Point mutations in a helical minibinder against Cse2/CasB

The starting design is a 63-residue minibinder that lays two helices against the type I-E CRISPR-associated protein Cse2/CasB from Saccharothrix. All structures and binding effects described here come from computational prediction, and none has been measured experimentally.

Target sequence: MTTPLPSPANLTEDRRQFSTRFVTRIVALCEEDPGARAALKSGLGRTPQHRESVPMHRYLARFTRDAVLGGNHGQRCLYTIASLVAYRHETSIPAESPGNIGASFAYAANTRAFAVNTMDKSVQRLARQTADTVCAHLSHVLIPLRSGDIPVDFPRLLGDLIAWRRYHREIGTRWMQTFHLELDHDA

Starting binder sequence: MSREQLEALEIYFESSLDYIQELAEDGIFSDEEIGEIFIDEAEVFIDFAEDYIEEERRRRRRR

A model of the two together, with the target as the first chain:
């Protein structure tokens, strides 16, 4: 009874536009300013309240008031995504979307950078996270994936994370389905 | 294991411990739930460490 109707198309579009604008700005910042990149990396894997996240506030505070975020969870999503972008070997956004994060895990398995079983277990664990745990767990999976240079659609991922509290079952299911659909069966 | 891989595991380990401590302090989760989250984090760590070791072995091994 307390569950509102699914997000209207305008709210979903606003989330997508915000997510793209945010990630684009973070990518540009990391490319232009090594000090900013180092500051954003400092909070990797941590909440915005953690002492290691203090250097990030200078760069992220201006985004935290957007209505799309809906509060503390949305803010945590911003910090998580910013630190993950800053952590990567190359911070640029891929010209073509690799798909949702399930597709990224399939890519990691298909290129043999990581075992299929490891990626399958990782997407399953991630899909069952709550809004309180998903950002930390995502960071913990993506940190070791760095060495595989796995493409990630960060704008899409940010949008999924922001929507997680309300739509986690649908999103998590879609990630797992996409993983299996993209996995090479003959590889 | 490469220096980059070891660094990633170090970051993972330190971040996971901070995370578990914060969850315990928040009081949102029961003691059992905290333990389950900790086990999940440990299993992820082990899985990635094993993948890193196997990649190194595969690179050296030519039967």
């Amino acid at each position: 009874m307390t569950t509102p109707l699914p997000s209207p198309a305008n709210l979903t579009e606003d989330r997508r536009q915000f997510s793209t604008r945010f990630v684009t700005r973070i990518v540009a910042l990391c490319e232009e300013d090594p000090g900013a990149r180092a500051a954003l990396k400092s909070g990797l894997g941590r909440t915005p309240q953690h002492r290691e996240s203090v250097p990030m506030h200078r760069y992220l505070a201006r985004f935290t008031r957007d209505a799309v975020l809906g509060g503390n969870h949305g803010q945590r999503c911003l910090y998580t995504i910013a630190s993950l972008v800053a952590y990567r070997h190359e911070t640029s956004i891929p010209a073509e979307s690799p798909g949702n994060i399930g597709a990224s895990f399939a890519y990691a398995a298909n290129t043999r950078a990581f075992a299929v079983n490891t990626m399958d277990k990782s997407v399953q664990r991630l899909a069952r996270q709550t809004a309180d745990t998903v950002c930390a767990h995502l960071s913990h999976v993506l940190i070791p994936l760095r060495s595989g240079d796995i493409p990630v659609d960060f704008p899409r991922l940010l949008g999924d994370l922001i929507a997680w509290r309300r739509y986690h079952r649908e999103i998590g299911t879609r990630w797992m389905q996409t993983f299996h659909l993209e996995l090479d069966h003959d590889a | 294991m490469s220096r980059e891989q070891l660094e990633a595991l170090e970051i993972y380990f330190e971040s996971s411990l901070d995370y578990i401590q914060e969850l315990a302090e928040d009081g949102i989760f029961s003691d059992e739930e905290i333990g389950e989250i900790f086990i999940d984090e440990a299993e992820v760590f082990i899985d990635f460490a094993e993948d890193y070791i196997e990649e190194e072995r595969r690179r050296r091994r030519r039967r």

The binder's first helix runs along the target's His140 and Ile143 and reaches a target loop containing Gly45 and Arg46. Its second helix presents acidic side chains to the target's Lys121, Arg125 and Arg128. Farther along that helix, Phe48, Asp51 and Tyr52 gather around the target's Phe114. Each mutant is made from, and compared with, the best design so far, called the incumbent.

Changing Gln5 to Lys, early in the first helix, is predicted to weaken binding. The glutamine only grazes the target's Ser147, whereas the lysine rests against it. Closer contact does not explain the loss, although a positive charge may be unwelcome near the target's Arg146.

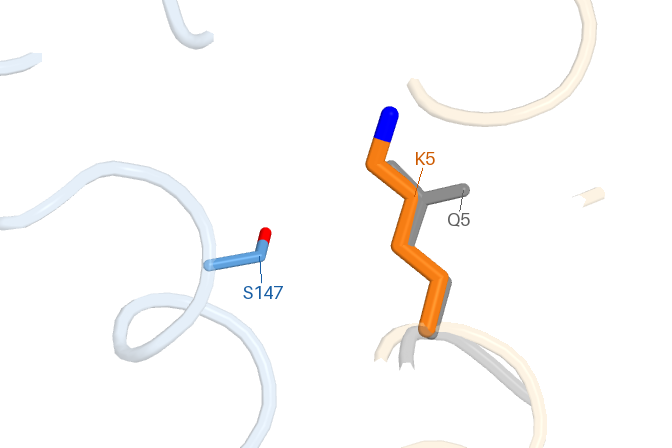
Gln5 to Lys beside the target's Ser147, with the old side chain in gray, the new one in orange and target residues in blue. Dashes in these pictures mark polar contacts in a single prediction; a bond that most other predictions lack is treated as absent in the text.

With Ala8 to Pro, in the first helix, the modelled interface deteriorates sharply. Both residues touch the target's Ile143, but the binder's Glu4 loses its salt bridge to the target's Arg146 and its contact with Ser147. Binder Val44 also leaves target Arg125. Proline cannot donate a helical backbone hydrogen bond, so it probably distorts this stretch.

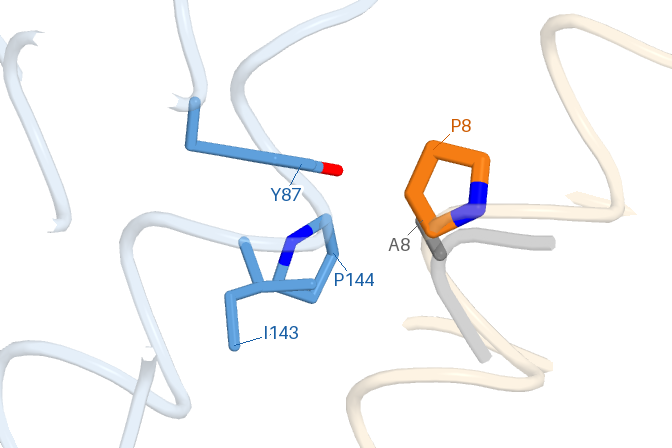
Ala8 to Pro, with the target's Tyr87, Ile143 and Pro144.

Asp51 to Ser, in the second helix, gives a far poorer predicted binder. The aspartate lies against the target's Phe114, Ala115 and Thr118, hydrogen bonding to the Ala115 backbone and to Thr118. The mutant cannot be placed reliably on the target, so its contacts are unknown. A short, neutral serine may be unable to replace the carboxylate as an anchor.

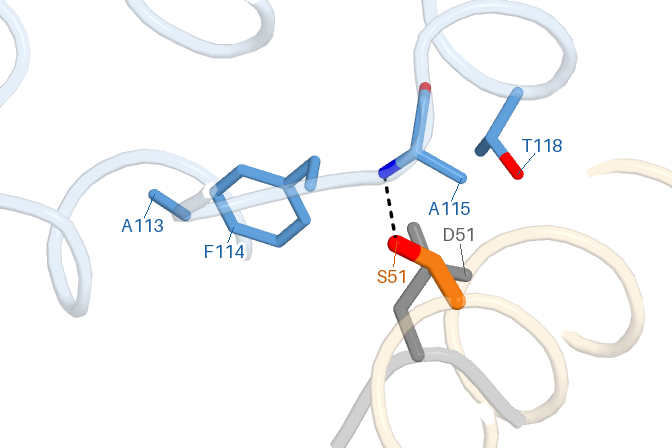
Asp51 to Ser, near the target's Phe114, Ala115 and Thr118.

Replacing Glu22 with Lys, late in the first helix, is expected to hurt badly. The glutamate makes only glancing contact with the target's Thr47 and His50, and the mutant yields no trustworthy binding arrangement. Such light contact hardly accounts for the effect. One possibility is that reversing the charge repels the target loop, which also carries Arg46.

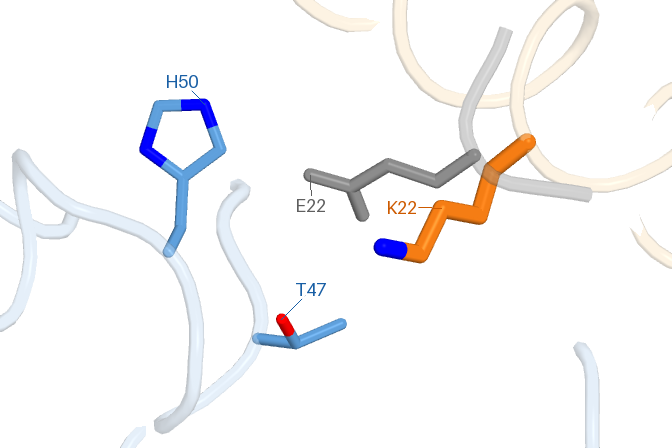
Glu22 to Lys, with the target's Thr47 and His50.

With Ala8 to Ile, the modelled interface improves. Alanine reaches only the target's Ile143, while isoleucine also covers Pro144 and Ser147. The larger hydrophobic side chain probably fills spare room while preserving the helical hydrogen bonding that proline interrupts. Some contacts lapse: binder Glu4 with target Ser147, binder Ile11 with target Tyr87, and binder Arg58 with the backbone of target Arg112. This mutant becomes the incumbent.

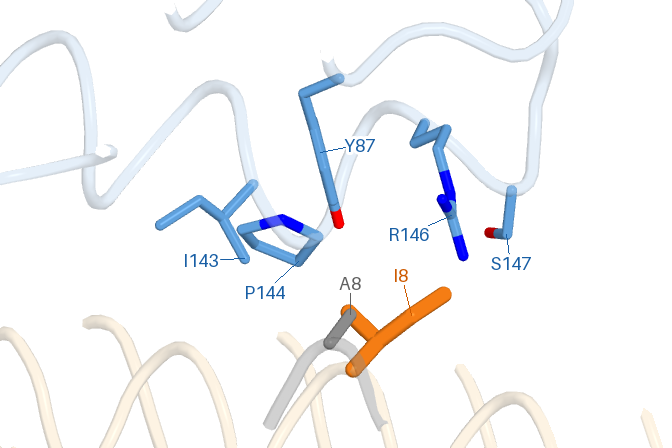
Ala8 to Ile, with the target's Ile143, Pro144 and Ser147.

Tyr52 to Phe, in the second helix, is predicted to weaken binding greatly. Either ring sits against the target's Phe114, but only tyrosine hydrogen bonds to the backbone of the target's Pro144. The mutation removes just the hydroxyl, which suggests that this group helps seat the residue and that ring contact alone is insufficient.

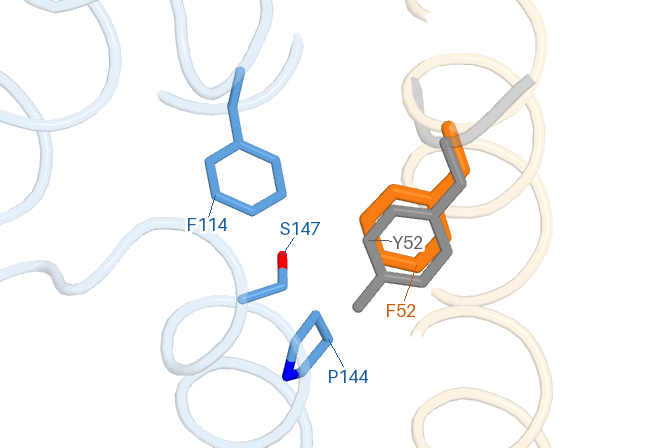
Tyr52 to Phe, with the target's Phe114, Pro144 and Ser147.

The Phe48 to Tyr mutant is a much poorer predicted binder. Phenylalanine projects from the second helix into a largely nonpolar pocket formed by the target's Phe114, Thr118, Met119, Val141, Pro144 and Leu145. Tyrosine keeps most of that packing, apart from Val141, and hydrogen bonds to the target's Ser122 and the Val141 backbone. Elsewhere, binder Asp40 gains a salt bridge to target Arg125. The added bonds do not explain the decline, but burying a hydroxyl in a snug pocket may cost more than they return.

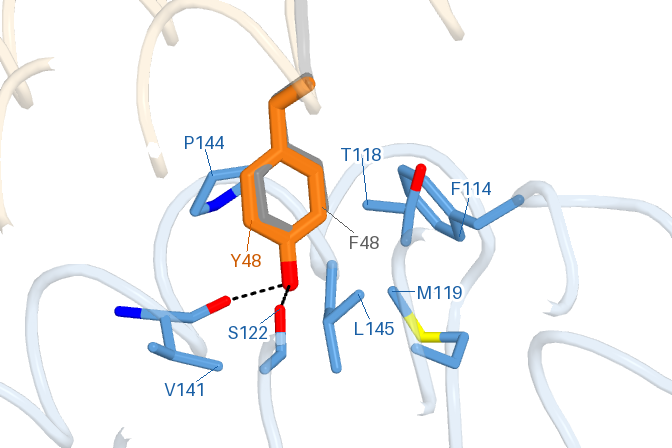
Phe48 to Tyr, among the target's Phe114, Met119, Ser122, Val141 and Leu145.

Tyr12 to Ile, in the first helix, is predicted to strengthen binding. Tyrosine contacts only the target's His140, whereas isoleucine also meets Ile143 and Pro144, on the patch already occupied by the binder's Ile8. A compact, branched side chain seems to fit here better than a long ring. The binder's Glu4 and Ile11 recover their contacts with the target's Ser147 and Tyr87, and binder Ser15 now packs against target His140 while binder Glu41 ceases to. The incumbent now carries both isoleucines.

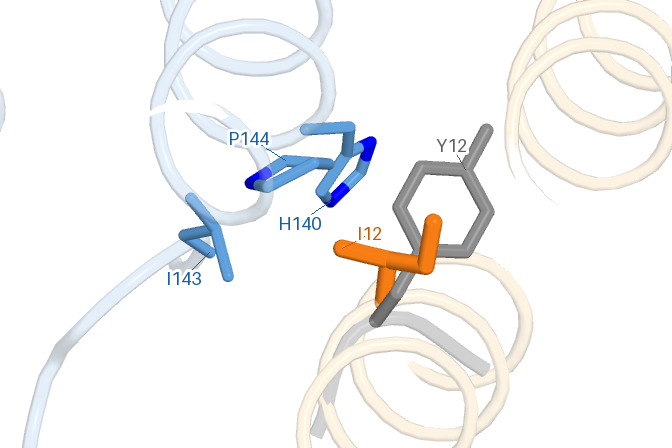
Tyr12 to Ile, with the target's His140, Ile143 and Pro144.

When Tyr52 is changed to Leu, the modelled interface deteriorates severely. In this incumbent the tyrosine contacts the target's Phe114, though its hydrogen bond to Pro144 is no longer evident. Leucine makes no consistent contact with the target. The binder's Ile8, Phe48 and Asp51 also slip from the target's Ser147, Val141 and Phe114, respectively. Together with the phenylalanine result, this points to a need for the full tyrosine side chain.

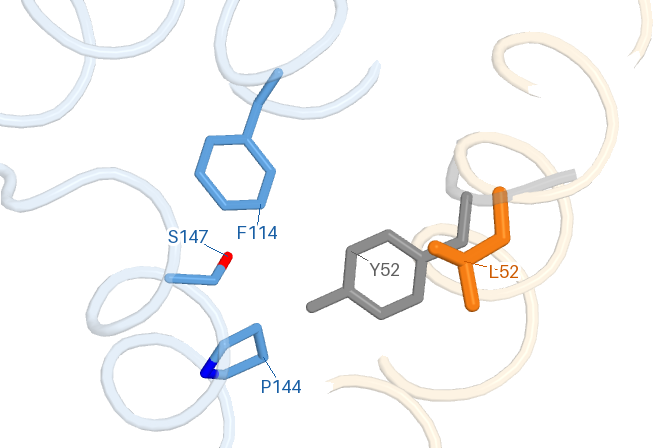
Tyr52 to Leu, with the target's Phe114, Pro144 and Ser147.

Asp51 to Glu leaves predicted binding essentially unchanged, and the incumbent stays. Glutamate preserves the packing against the target's Phe114, Ala115 and Thr118 and the hydrogen bond to the Ala115 backbone. It also bonds to Thr118, which the aspartate in this incumbent does not, while a few nonpolar contacts elsewhere fade. Given the serine result, the carboxylate appears to matter more than the exact length of its side chain.

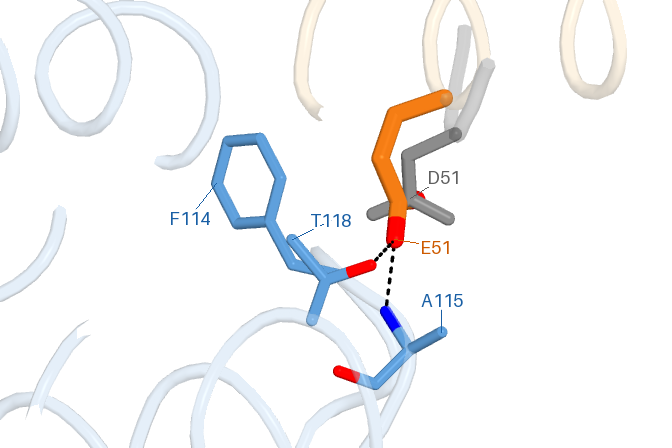
Asp51 to Glu, with the target's Phe114, Ala115 and Thr118.

Shortening Glu43 to Asp, in the second helix, is expected neither to help nor to hurt, and is not kept. Glutamate forms a salt bridge with the target's Arg125, which aspartate scarcely reaches. That bridge may be dispensable because the binder's Asp47 also pairs with the same arginine in the incumbent.

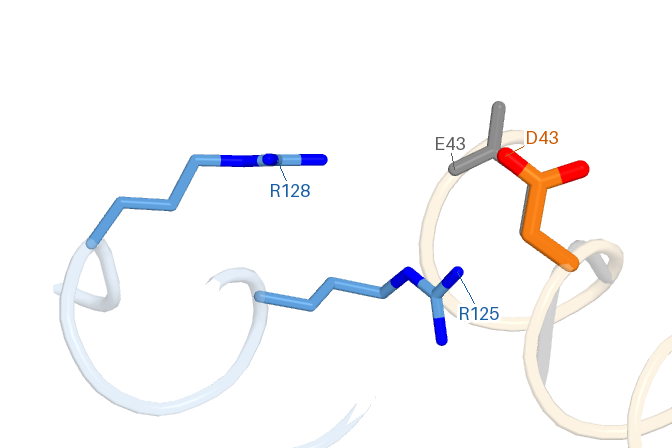
Glu43 to Asp, with the target's Arg125 and Arg128.

With Val44 to Thr, in the second helix, the modelled interface is about as good as before, so valine is retained. Valine nestles against the target's Arg125, His140 and Val141. The similarly shaped threonine exchanges that packing for a hydrogen bond to Arg125, apparently an even trade where charged and nonpolar surfaces meet.

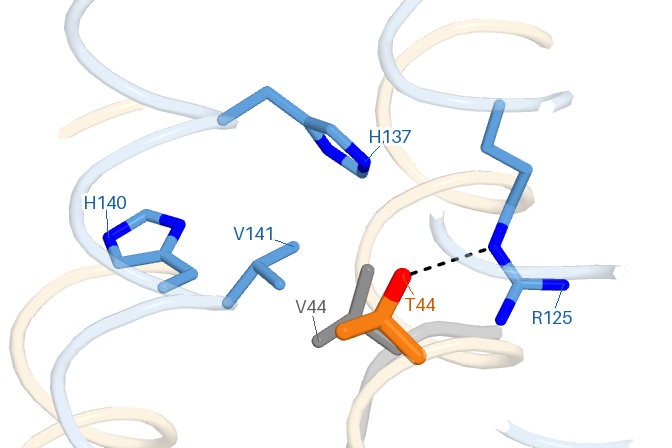
Val44 to Thr, with the target's Arg125, His137, His140 and Val141.

Glu4 to Tyr, near the start of the first helix, is expected to hurt binding. Both side chains lie against the target's Ser147, and binder Ser15 gains a hydrogen bond to target Arg46. However, the binder's Ile8, Ile11 and Ile12 lose contact with the target's Ser147, Tyr87 and Ile143, respectively. The bulky ring may nudge the helix off its hydrophobic patch, and removing a negative charge near the target's Arg146 could also contribute.

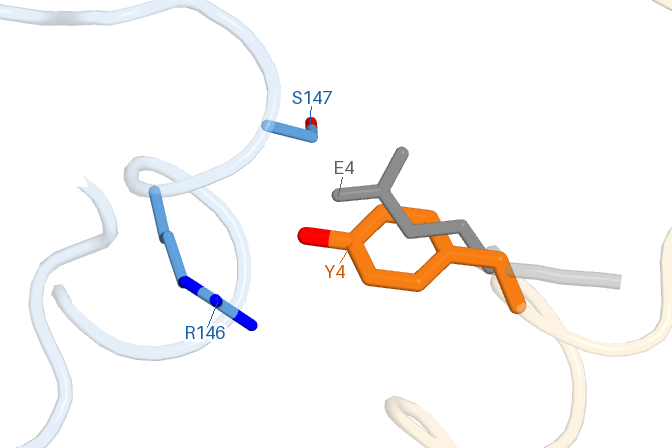
Glu4 to Tyr, with the target's Arg146 and Ser147.

Tyr19 to Phe, in the first helix, makes little difference to predicted binding and is not carried forward. Tyrosine covers the target's Ala136 and His140, while phenylalanine covers Ala136 and Thr133, and a few contacts elsewhere lapse. This hydroxyl makes no hydrogen bond to the target, which may be why it is expendable.

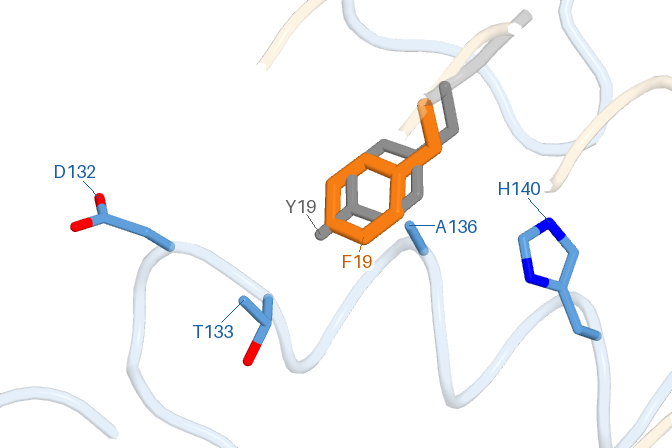
Tyr19 to Phe, with the target's Thr133, Ala136 and His140.

Changing Phe48 to Leu yields a poorer predicted binder. Of the target pocket that phenylalanine fills, leucine touches only Pro144, and the binder's Glu4, Ile8 and Ile11 lose contacts as well. Leucine is probably too small, while the earlier tyrosine is probably too long or too polar.

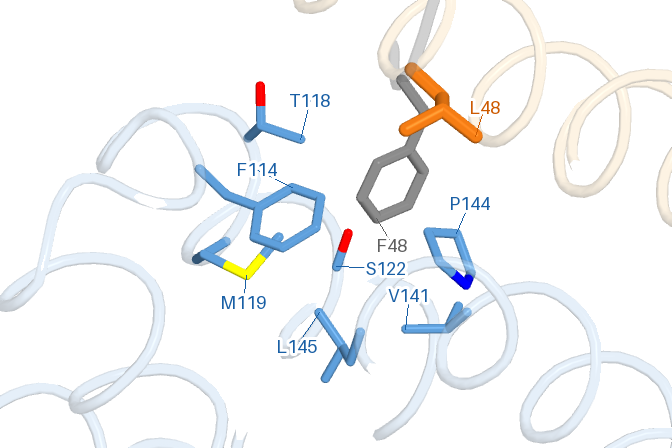
Phe48 to Leu, among the target's Phe114, Met119, Val141, Pro144 and Leu145.

The best design overall combines Ala8 to Ile with Tyr12 to Ile. It is a far better predicted binder than the starting design, and its interface is modelled with confidence.

Final binder sequence: MSREQLEILEIIFESSLDYIQELAEDGIFSDEEIGEIFIDEAEVFIDFAEDYIEEERRRRRRR

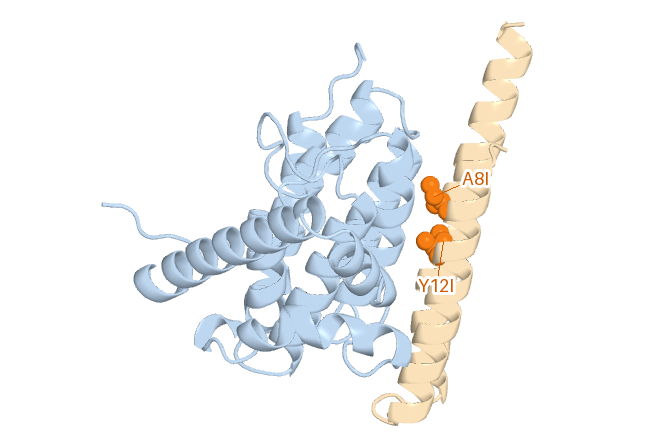
The final complex, with the target in pale blue, the binder in pale orange and the side chains that differ from the start as orange spheres.

The predictions favor a binder that covers the target's Ile143 and Pro144 with branched hydrophobic side chains, here Ile8 and Ile12. On the second helix, they favor phenylalanine at binder position 48 to fill the pocket around the target's Met119, Val141 and Leu145, tyrosine at 52 against the target's Phe114, and either acidic residue at 51 to meet the Ala115 backbone.

Around this core, the models favor keeping the binder's Glu4 and also Glu22, which hydrogen bonds to the target's Thr47 in the final design. Salt bridges from the binder's Asp18, Asp40 and Asp47 to target basic residues persist, as do hydrogen bonds from Ser15, Ser16 and Glu41 to the target's His140, but these positions are untested. Binder positions 19, 43 and 44 tolerate the conservative changes tried. The predictions argue against proline at binder position 8, lysine at 5 or 22, tyrosine at 4, serine at 51, and trading Phe48 or Tyr52 even for a close aromatic relative or for leucine.